The target is the 3-hydroxy acid dehydrogenase / malonic semialdehyde reductase from Pleosporales.

Target sequence: MFEEQGLPDEFRDVDILVNNAGFMSGVEQAPNIPVQVIQDVWATNVTGVVNMTQAVLESFKRRPDGGKGDIVMLGSIVGREASVGGSIYCASKAAVRAFTDALRQELIGTRIRIVTVDPGQVLTESNDIRYRFDKEKADRVYAGCNPLTPDDIAEVIVFSASRRENVVVADVLMFPNHQASAIHVHRSG

Starting minibinder sequence: MKNKLKIIIAFFEEGLEKSKKLRKALIKAEKKTDSPYFKRDLEIIIIDIEPAGLKVLEVEEVNIDEN

Here is the predicted structure of the unmutated complex.
């Protein structure tokens, strides 16, 4: 089914997939989580990631020795350590982490490398969506902090991809220096 | 022979700007690496992932000339 609706031909030569899907909307807690938020988060963060991964694996697995290529799963610390106000988002990141770990085992003996990168706080537009474009609330997330940037993430991706073929940088947890866990954050000022 | 490293960045619809920033960061990071296993021109393709199983593919090719 996906093969018939798969990637355009130019994607069949792909070397690296970076799954950069991460949808977070609202901060409602159970039992008040809107059904639409649950559906949208799961469809994007879990189903979409799995579908894209399968489509790219079709290309990877046609290569010699069981297949070759890199898949980078951009996760989050909250897939490892859940936090208040984000239960469905945390669940989605944990689901992808479990899928990723199982996939790495299933691909043993191939030349396909599976890389998890779980950052802590990153300066992105995701908080604007989470707080439904309430700029004041979104900006307060970063108050007194120096979050990770896309450059920090990209450097880890390139480092992982630039190891000799036999080396898999399987799992990366990275924080800005003011953060020690999902919930331990030091704010100055 | 393949001379370019092809990278797909998959994002959700409102994550396009985040993915463009990541693409720019990947280009910058690649230029700084000195690994003997990784020194090729890049082709970075950004793909939109839609909720509920609908895929919309937006292809944005960036040809990066080496220094």
């Amino acid at each position: 089914m996906f093969e018939e609706q798969g990637l355009p031909d130019e994607f069949r030569d792909v070397d690296i997939l970076v799954n950069n899907a991460g949808f977070m909307s609202g901060v409602e807690q159970a039992p008040n989580i809107p059904v639409q938020v649950i559906q949208d988060v799961w469809a994007t963060n879990v189903t979409g990631v799995v579908n894209m991964t399968q489509a790219v694996l079709e290309s990877f697995k046609r290569r010699p020795d069981g297949g070759k290529g890199d898949i980078v799963m951009l996760g989050s610390i909250v897939g490892r350590e859940a936090s208040v106000g984000g239960s469905i988002y945390c669940a989605s990141k944990a689901a992808v982490r479990a899928f990723t770990d199982a996939l790495r085992q299933e691909l043993i003996g191939t030349r396909i490398r599976i890389v998890t990168v779980d950052p802590g706080q990153v300066l992105t537009e995701s908080n604007d969506i989470r707080y439904r474009f309430d700029k004041e609330k979104a900006d307060r997330v970063y108050a007194g902090c120096n979050p990770l940037t896309p450059d920090d993430i990209a450097e880890v991706i390139v480092f992982s991809a630039s190891r000799r073929e036999n080396v898999v940088v399987a799992d990366v947890l990275m924080f800005p220096n003011h953060q020690a866990s999902a919930i331990h954050v030091h704010r100055s000022g | 022979m393949k001379n370019k490293l092809k990278i797909i960045i998959a994002f959700f619809e409102e994550g396009l700007e985040k993915s463009k920033k990541l693409r720019k960061a990947l280009i910058k990071a690649e230029k700084k690496t000195d690994s003997p296993y990784f020194k090729r021109d890049l082709e970075i393709i950004i793909i939109d992932i839609e909720p509920a199983g609908l895929k919309v593919l937006e292809v944005e090719e960036v040809n990066i000339d080496e220094n």

Every structure and outcome here is a computer prediction, and none has been confirmed by experiment.

## Mutant 1: position 21

Swapping K to E at position 21 leaves the binder about as likely to bind, by the model. In the binder's helix, K21 forms a salt bridge with the target's E125. The glutamate puts like charges together, but it also hydrogen bonds to the backbone of E125 and rests against the target's T124 and P150, which may compensate. The start remains the running best.

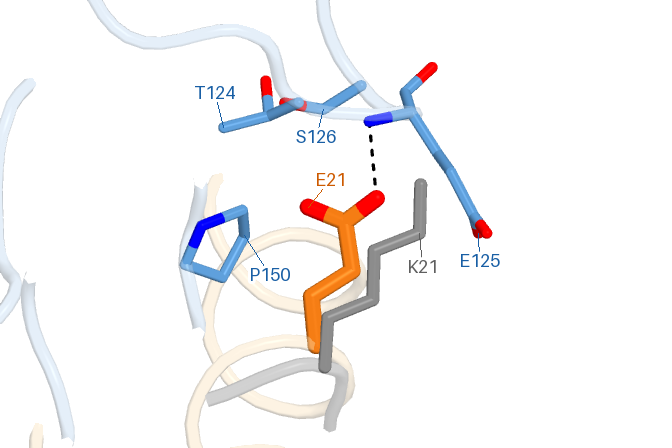
K to E at position 21, with the old side chain in gray, the new one in orange, and target residues T124, E125, S126 and P150 in blue. Each close-up shows one of several predicted models, with close polar atoms joined by dashes; only those that persist from model to model count as bonds in the text.

## Mutant 2: positions 29 and 38

With A to E at position 29 and F to M at position 38, the model finds binding less likely, so neither is kept. The binder's small A29 sits against the target's A154, E155 and V158. Glutamate loses A154 and brings a negative charge close to E155, a plausible cost. The methionine keeps phenylalanine's partners, though it could still share the blame.

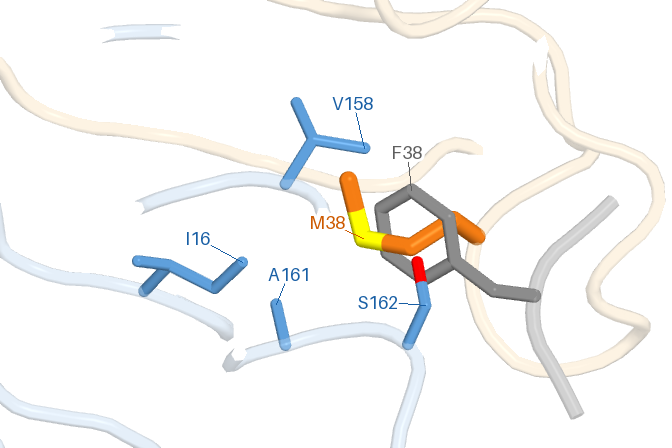
F to M at position 38, beside the target's I16, V158, A161 and S162.

## Mutant 3: positions 5, 14 and 45

This mutant combines L to K at position 5, E to I at position 14 and I to M at position 45. Its predicted chance of binding hardly moves, and the running best stands. Binder position 5 still touches the target's D15 and I16, and position 45 still meets the target's F11. The new isoleucine reaches the target's F23 and I129, with no evident net benefit.

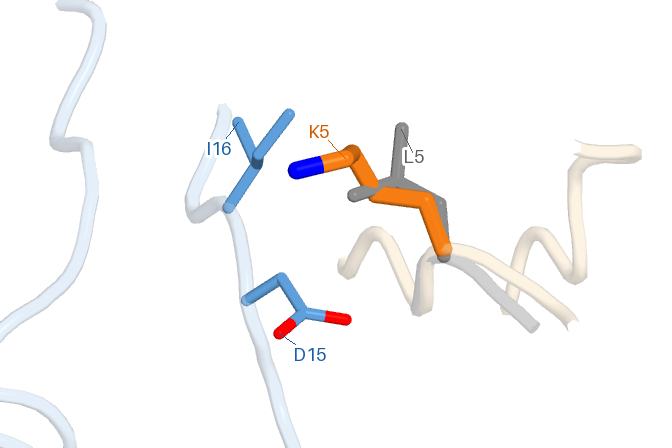
L to K at position 5, with the target's D15 and I16.

## Mutant 4: positions 9, 29 and 35

Together, I to H at position 9, A to W at position 29 and S to M at position 35 make the design far less likely to bind, by the model. All are dropped. The original residues touched the target's N20, the helix around V158 and the backbone of S162, respectively. The model cannot place this mutant reliably, so there are no new contacts to interpret. Tryptophan may fit poorly against that helix, but this is a guess.

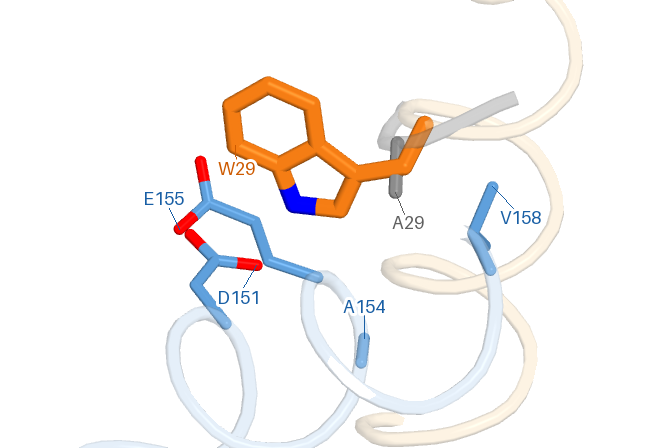
A to W at position 29, with the target's D151, A154, E155 and V158.

## Mutant 5: positions 9, 49 and 57

Binding is predicted to be about as likely after I to L at position 9, I to W at position 49 and L to M at position 57. Position 9 shifts from the target's N20 to V18. The tryptophan keeps the target's G48 and trades M52 for N51, suggesting room for a large side chain. Position 57 has no lasting contact either way. Nothing carries forward.

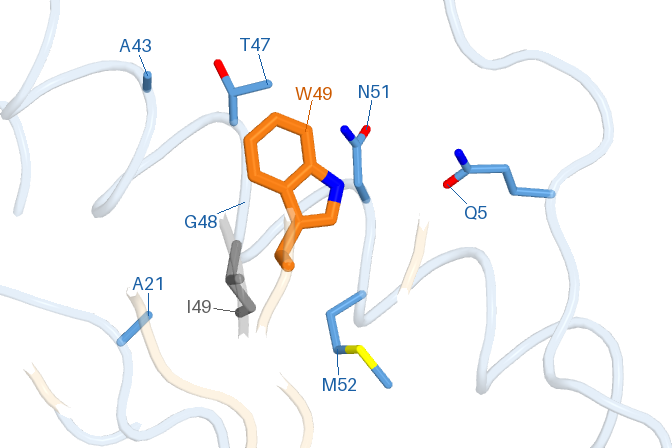
I to W at position 49, among target residues including G48, N51 and M52.

## Mutant 6: positions 7, 25 and 47

The swaps are I to F at position 7, A to L at position 25 and I to V at position 47. By the model, the result is less likely to bind, and it is set aside. On the target, phenylalanine adds V18 to I16, leucine keeps P150 and D151, and valine moves from F11 to M52. The binder's A29 also loses the target's A154, so extra bulk at position 25 may be nudging the helix away.

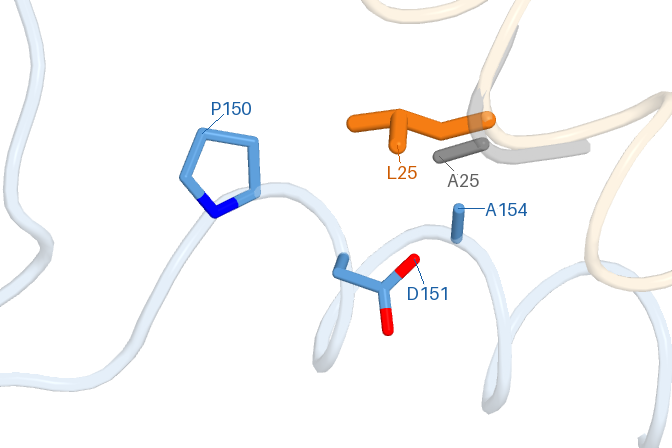
A to L at position 25, facing the target's P150, D151 and A154.

## Mutant 7: position 2

Alone, K to R at position 2 makes binding neither more nor less likely in the model, so the start stays in place. The lysine only grazes the target's D13, and arginine finds no stable partner. A swap that preserves charge at the fringe of the interface probably has little to alter.

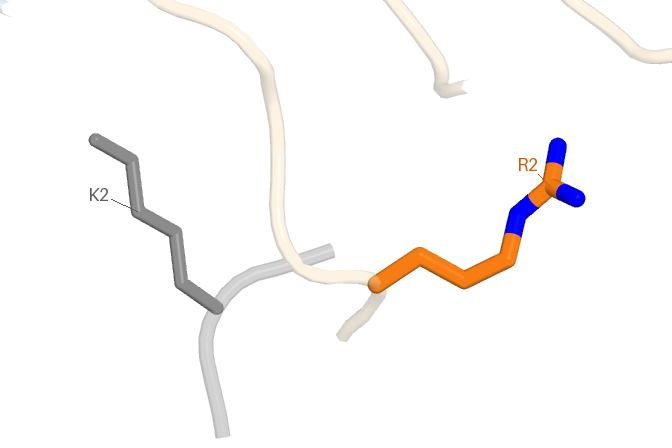
K to R at position 2, with the old binder overlaid on the new pose and no target residue near enough to draw.

## Mutant 8: positions 15 and 38

Pairing G to L at position 15 with F to L at position 38 lowers the modelled likelihood of binding, and the pair is discarded. The binder's L15 reaches the target's G22 and I129, where glycine made no regular contact, while its L38 lets go of the target's V158. Either the lost packing or a greasy side chain replacing a flexible glycine could be responsible.

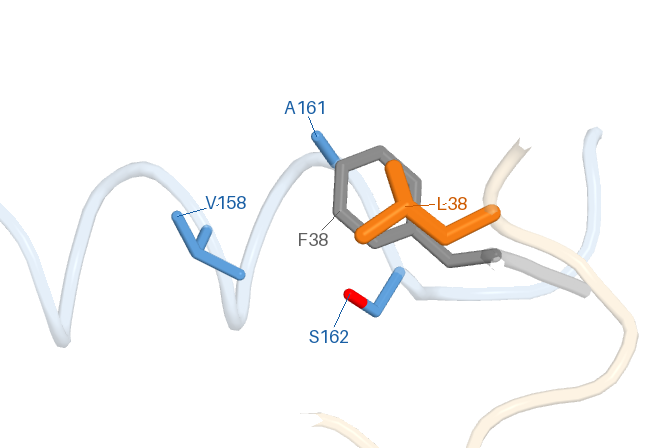
F to L at position 38, near the target's V158, A161 and S162.

## Mutant 9: position 2 again

A mutant with K to N at position 2 is about as likely to bind as the start, by the model, and is not retained. Asparagine gives up both the positive charge and the faint touch on the target's D13. As with arginine, this suggests that the starting design depends little on this side chain.

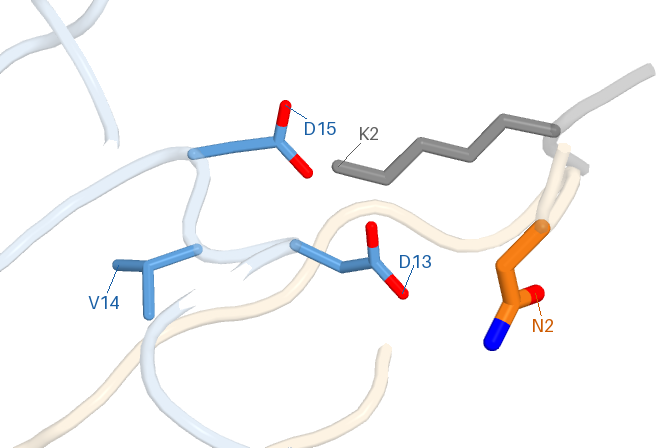
K to N at position 2, with the target's D13, V14 and D15.

## Mutant 10: position 6

Changing K to I at position 6 makes the design more likely to bind, by the model, and it becomes the running best. This residue lies in the binder's first strand, whose backbone hydrogen bonds to the target's D15 and I16. Isoleucine preserves that pairing, drops lysine's hydrogen bond to the target's E10 backbone and adds packing against the target's V14. Its branched side chain generally suits strands, which may also help.

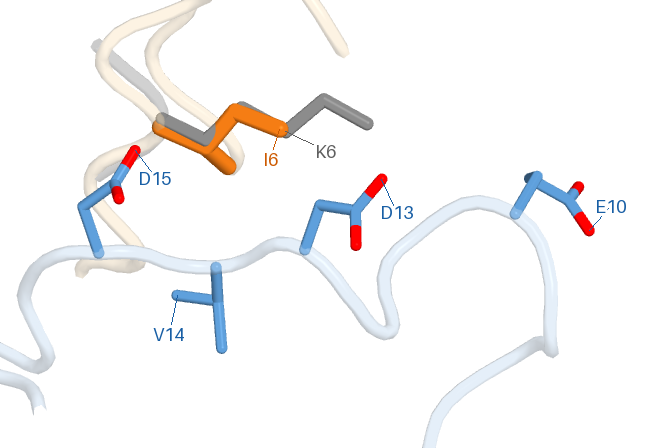
K to I at position 6, alongside the target's E10, D13, V14 and D15.

## Mutant 11: positions 6, 11 and 30

Next come I to K at position 6, F to T at position 11 and E to I at position 30. The model rates this mutant more likely to bind, making it the running best. The restored lysine regains the target's E10 backbone and keeps V14. Binder positions 11 and 30 only brush the target before and after, so their contacts do not explain the gain. The effect may be indirect, since the binder's F12, I47 and I49 pick up the target's G22, M52 and A21, respectively, although some other packing is lost.

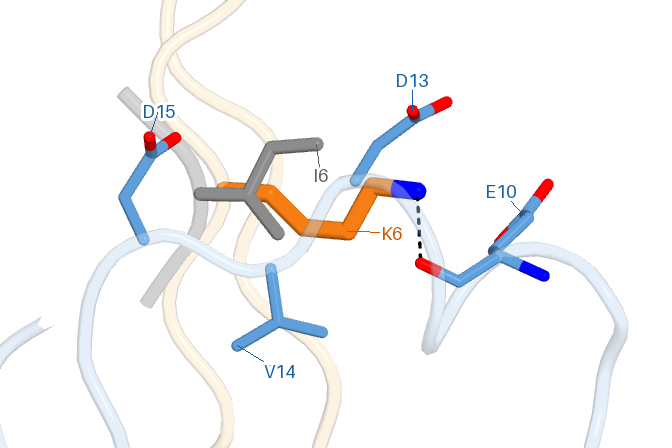
I to K at position 6, alongside the target's E10, D13, V14 and D15.

## Mutant 12: positions 19, 38 and 54

With S to Q at position 19, F to I at position 38 and L to Y at position 54, predicted binding is about as likely as before. Glutamine preserves the hydrogen bond to the target's N20. Isoleucine exchanges the target's I16, V158 and A161 for S162, while tyrosine leaves the target's L7 and hydrogen bonds to E10. Gains and losses may cancel, and mutant 11 remains the running best.

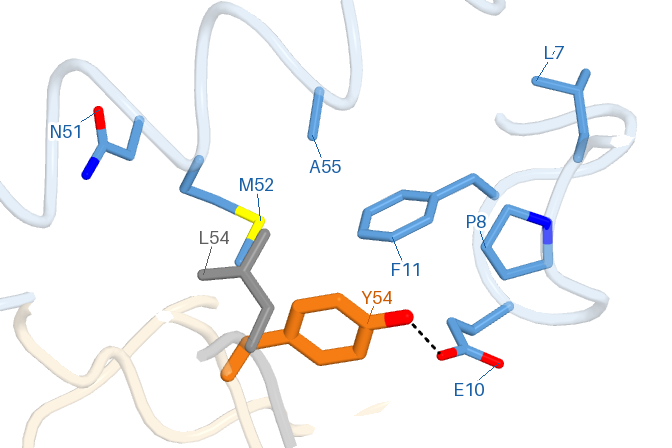
L to Y at position 54, among target residues including L7, E10, F11 and M52.

## Mutant 13: positions 19, 26 and 49

This design carries S to Y at position 19, L to F at position 26 and I to S at position 49. It is less likely to bind, by the model, and goes no further. Tyrosine forfeits the hydrogen bond to the target's N20. Serine keeps the target's G48 and M52 but loses A21, T44 and V49. Either loss could matter, as could the bulk of phenylalanine, which now also touches the target's V158.

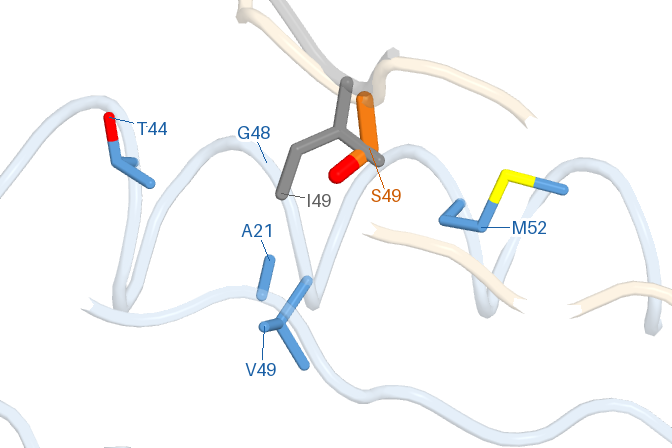
I to S at position 49, with the target's A21, T44, G48, V49 and M52.

## Mutant 14: positions 9, 22 and 29

The model sees little change in the chance of binding from I to L at position 9, L to F at position 22 and A to R at position 29. None is kept. Arginine forms salt bridges with the target's acidic D151 and E155, leucine settles against V18, and phenylalanine covers I153, A154 and I157. Perhaps offsetting this, the binder's S19 loses its hydrogen bond to the target's N20, and the binder's L26 loses I157.

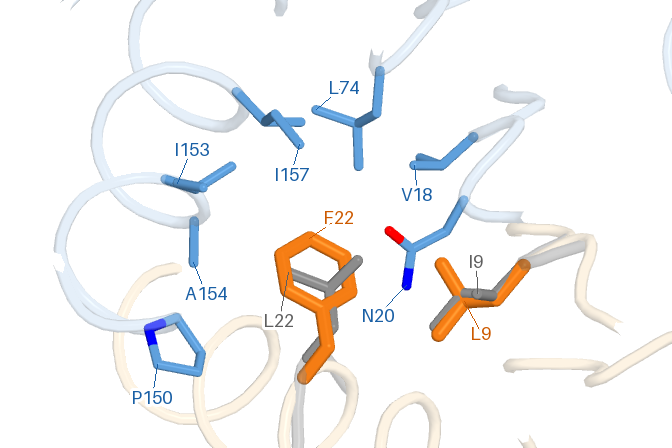
L to F at position 22 and I to L at position 9, with target residues including V18, N20, I153, A154 and I157.

## Mutant 15: positions 10 and 22

After A to H at position 10 and L to I at position 22, the design is about as likely to bind, by the model. Histidine maintains the backbone pairing with the target's V18, N20 and A21, hydrogen bonds to N19 and extends to G48, V49 and M52. However, the binder's I8 and I49 lose packing on that patch, so histidine may simply displace its neighbors. Position 22 slides from the target's N20 and A154 to P150 and I153. The running best is unchanged.

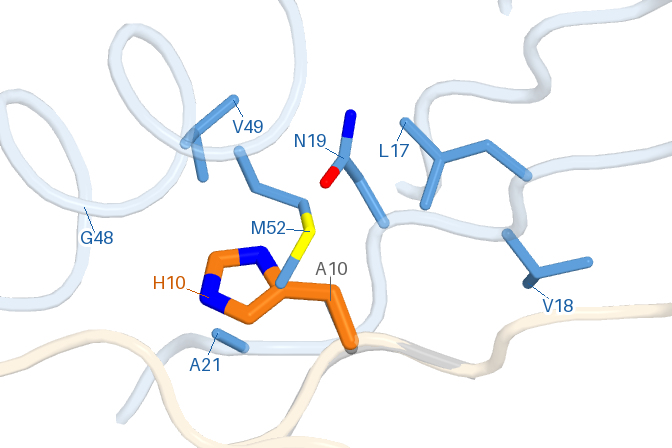
A to H at position 10, among target residues including N19, A21, G48, V49 and M52.

## Mutant 16: positions 15 and 50

Combining G to E at position 15 with E to G at position 50 makes binding more likely in the model, and both swaps enter the running best. Neither position had a consistent partner before. The binder's E15 now hydrogen bonds to the target's S126 and G22 backbone and lies against I129, while its G50 just skims the target's T44. The new polar contacts are an appealing explanation, but removing a charge and loosening the loop at position 50 could also contribute.

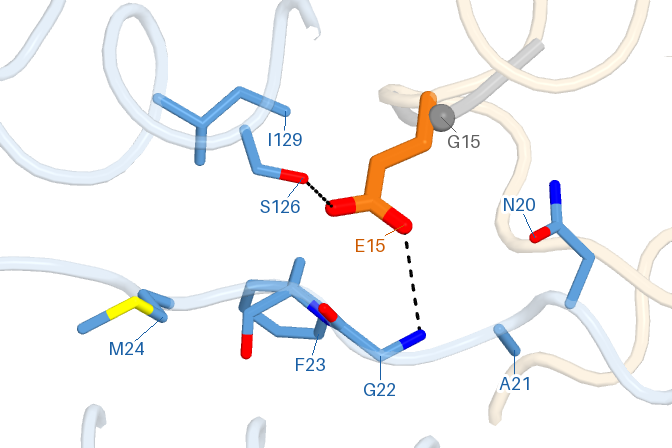
G to E at position 15, with target residues including G22, S126 and I129.

## Mutant 17: positions 10, 26 and 49

Swapping A to Y at position 10, L to W at position 26 and I to T at position 49 leaves the design less likely to bind, by the model, so mutant 16 stays. Tyrosine spreads over the target's A21, G48, V49 and M52, while threonine retains only M52 from that patch. Tryptophan leaves the target's A154 and adds I16, V18 and V158. As in mutant 13, an aromatic at position 26 accompanies a small polar residue at position 49, so their effects cannot be separated.

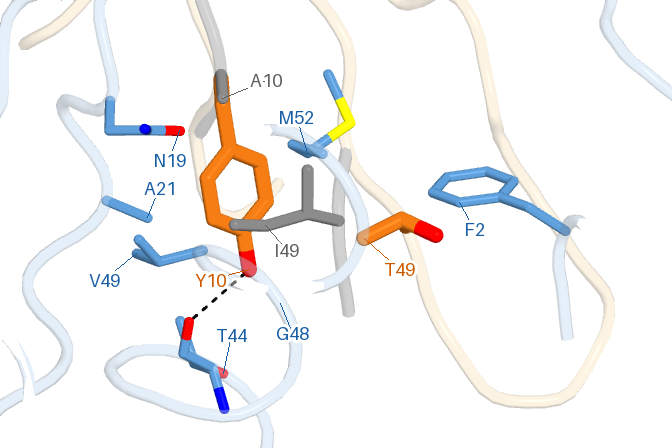
A to Y at position 10 and I to T at position 49, with target residues including A21, T44, G48, V49 and M52.

## Mutant 18: positions 6, 14 and 38

Here the swaps are K to F at position 6, E to I at position 14 and F to I at position 38. The predicted likelihood of binding holds level, and none is adopted. The new phenylalanine reaches the target's F11 as the binder's I8 loses it. Position 14 sits more firmly on the target's I129, but position 38 keeps only V158. Packing seems to be redistributed with no net gain.

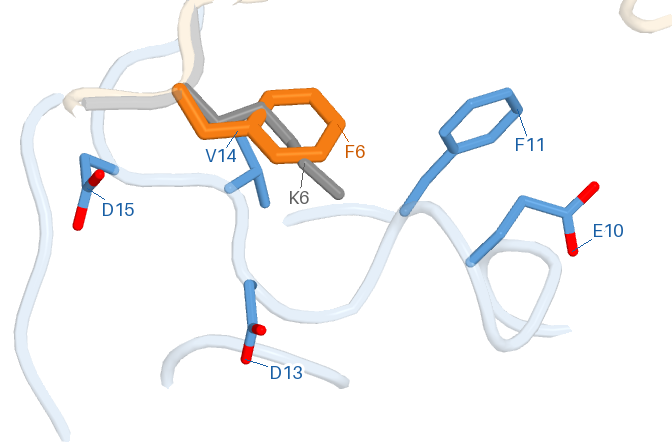
K to F at position 6, beside the target's E10, F11, D13, V14 and D15.

## What this target wants

The overall best is mutant 16, which the model finds far more likely to bind than the start. It carries F to T at position 11, G to E at position 15, E to I at position 30 and E to G at position 50.

Final sequence: MKNKLKIIIATFEEELEKSKKLRKALIKAIKKTDSPYFKRDLEIIIIDIGPAGLKVLEVEEVNIDEN

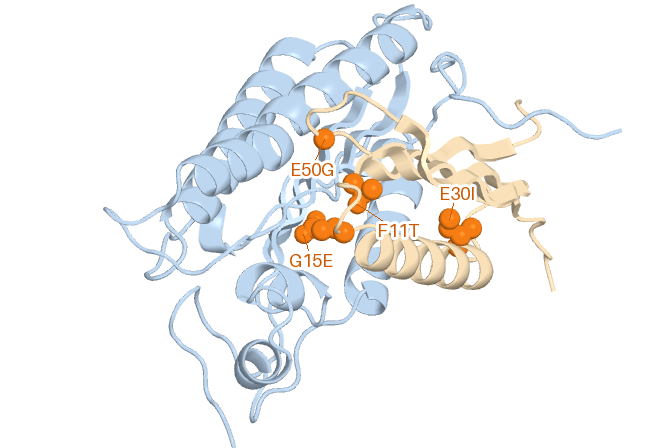
The final complex, with the target in pale blue, the binder in pale orange and side chains that differ from the start as orange spheres.

The predictions favor a binder strand whose positions 6, 8 and 10 pair with the target's backbone between D15 and A21, with a hydrophobic I8 against the target's F11, V14 and L17. Position 6 accepts lysine or hydrophobic residues, and isoleucine helps when tested alone. Nearby, the favored design rests F12 on the target's F23 and offers hydrogen bonds from E15 to the target's G22 and S126, and from S19 to the target's N20.

Along the binder's helix, the model favors leucines at positions 22 and 26 and alanines at 25 and 29 against the target's P150 to V158 stretch, with lysines meeting its acidic E125, D151 and E155. The binder's F38, I47 and I49 complete the hydrophobic packing, the last two around the target's M52.

The predictions argue against glutamate or tryptophan at position 29, though arginine is tolerated. They also suggest caution with bulk at 25, aromatics at 26, leucine at 15 and small polar residues at 49. Each of these warnings comes from combined swaps, so each remains an inference.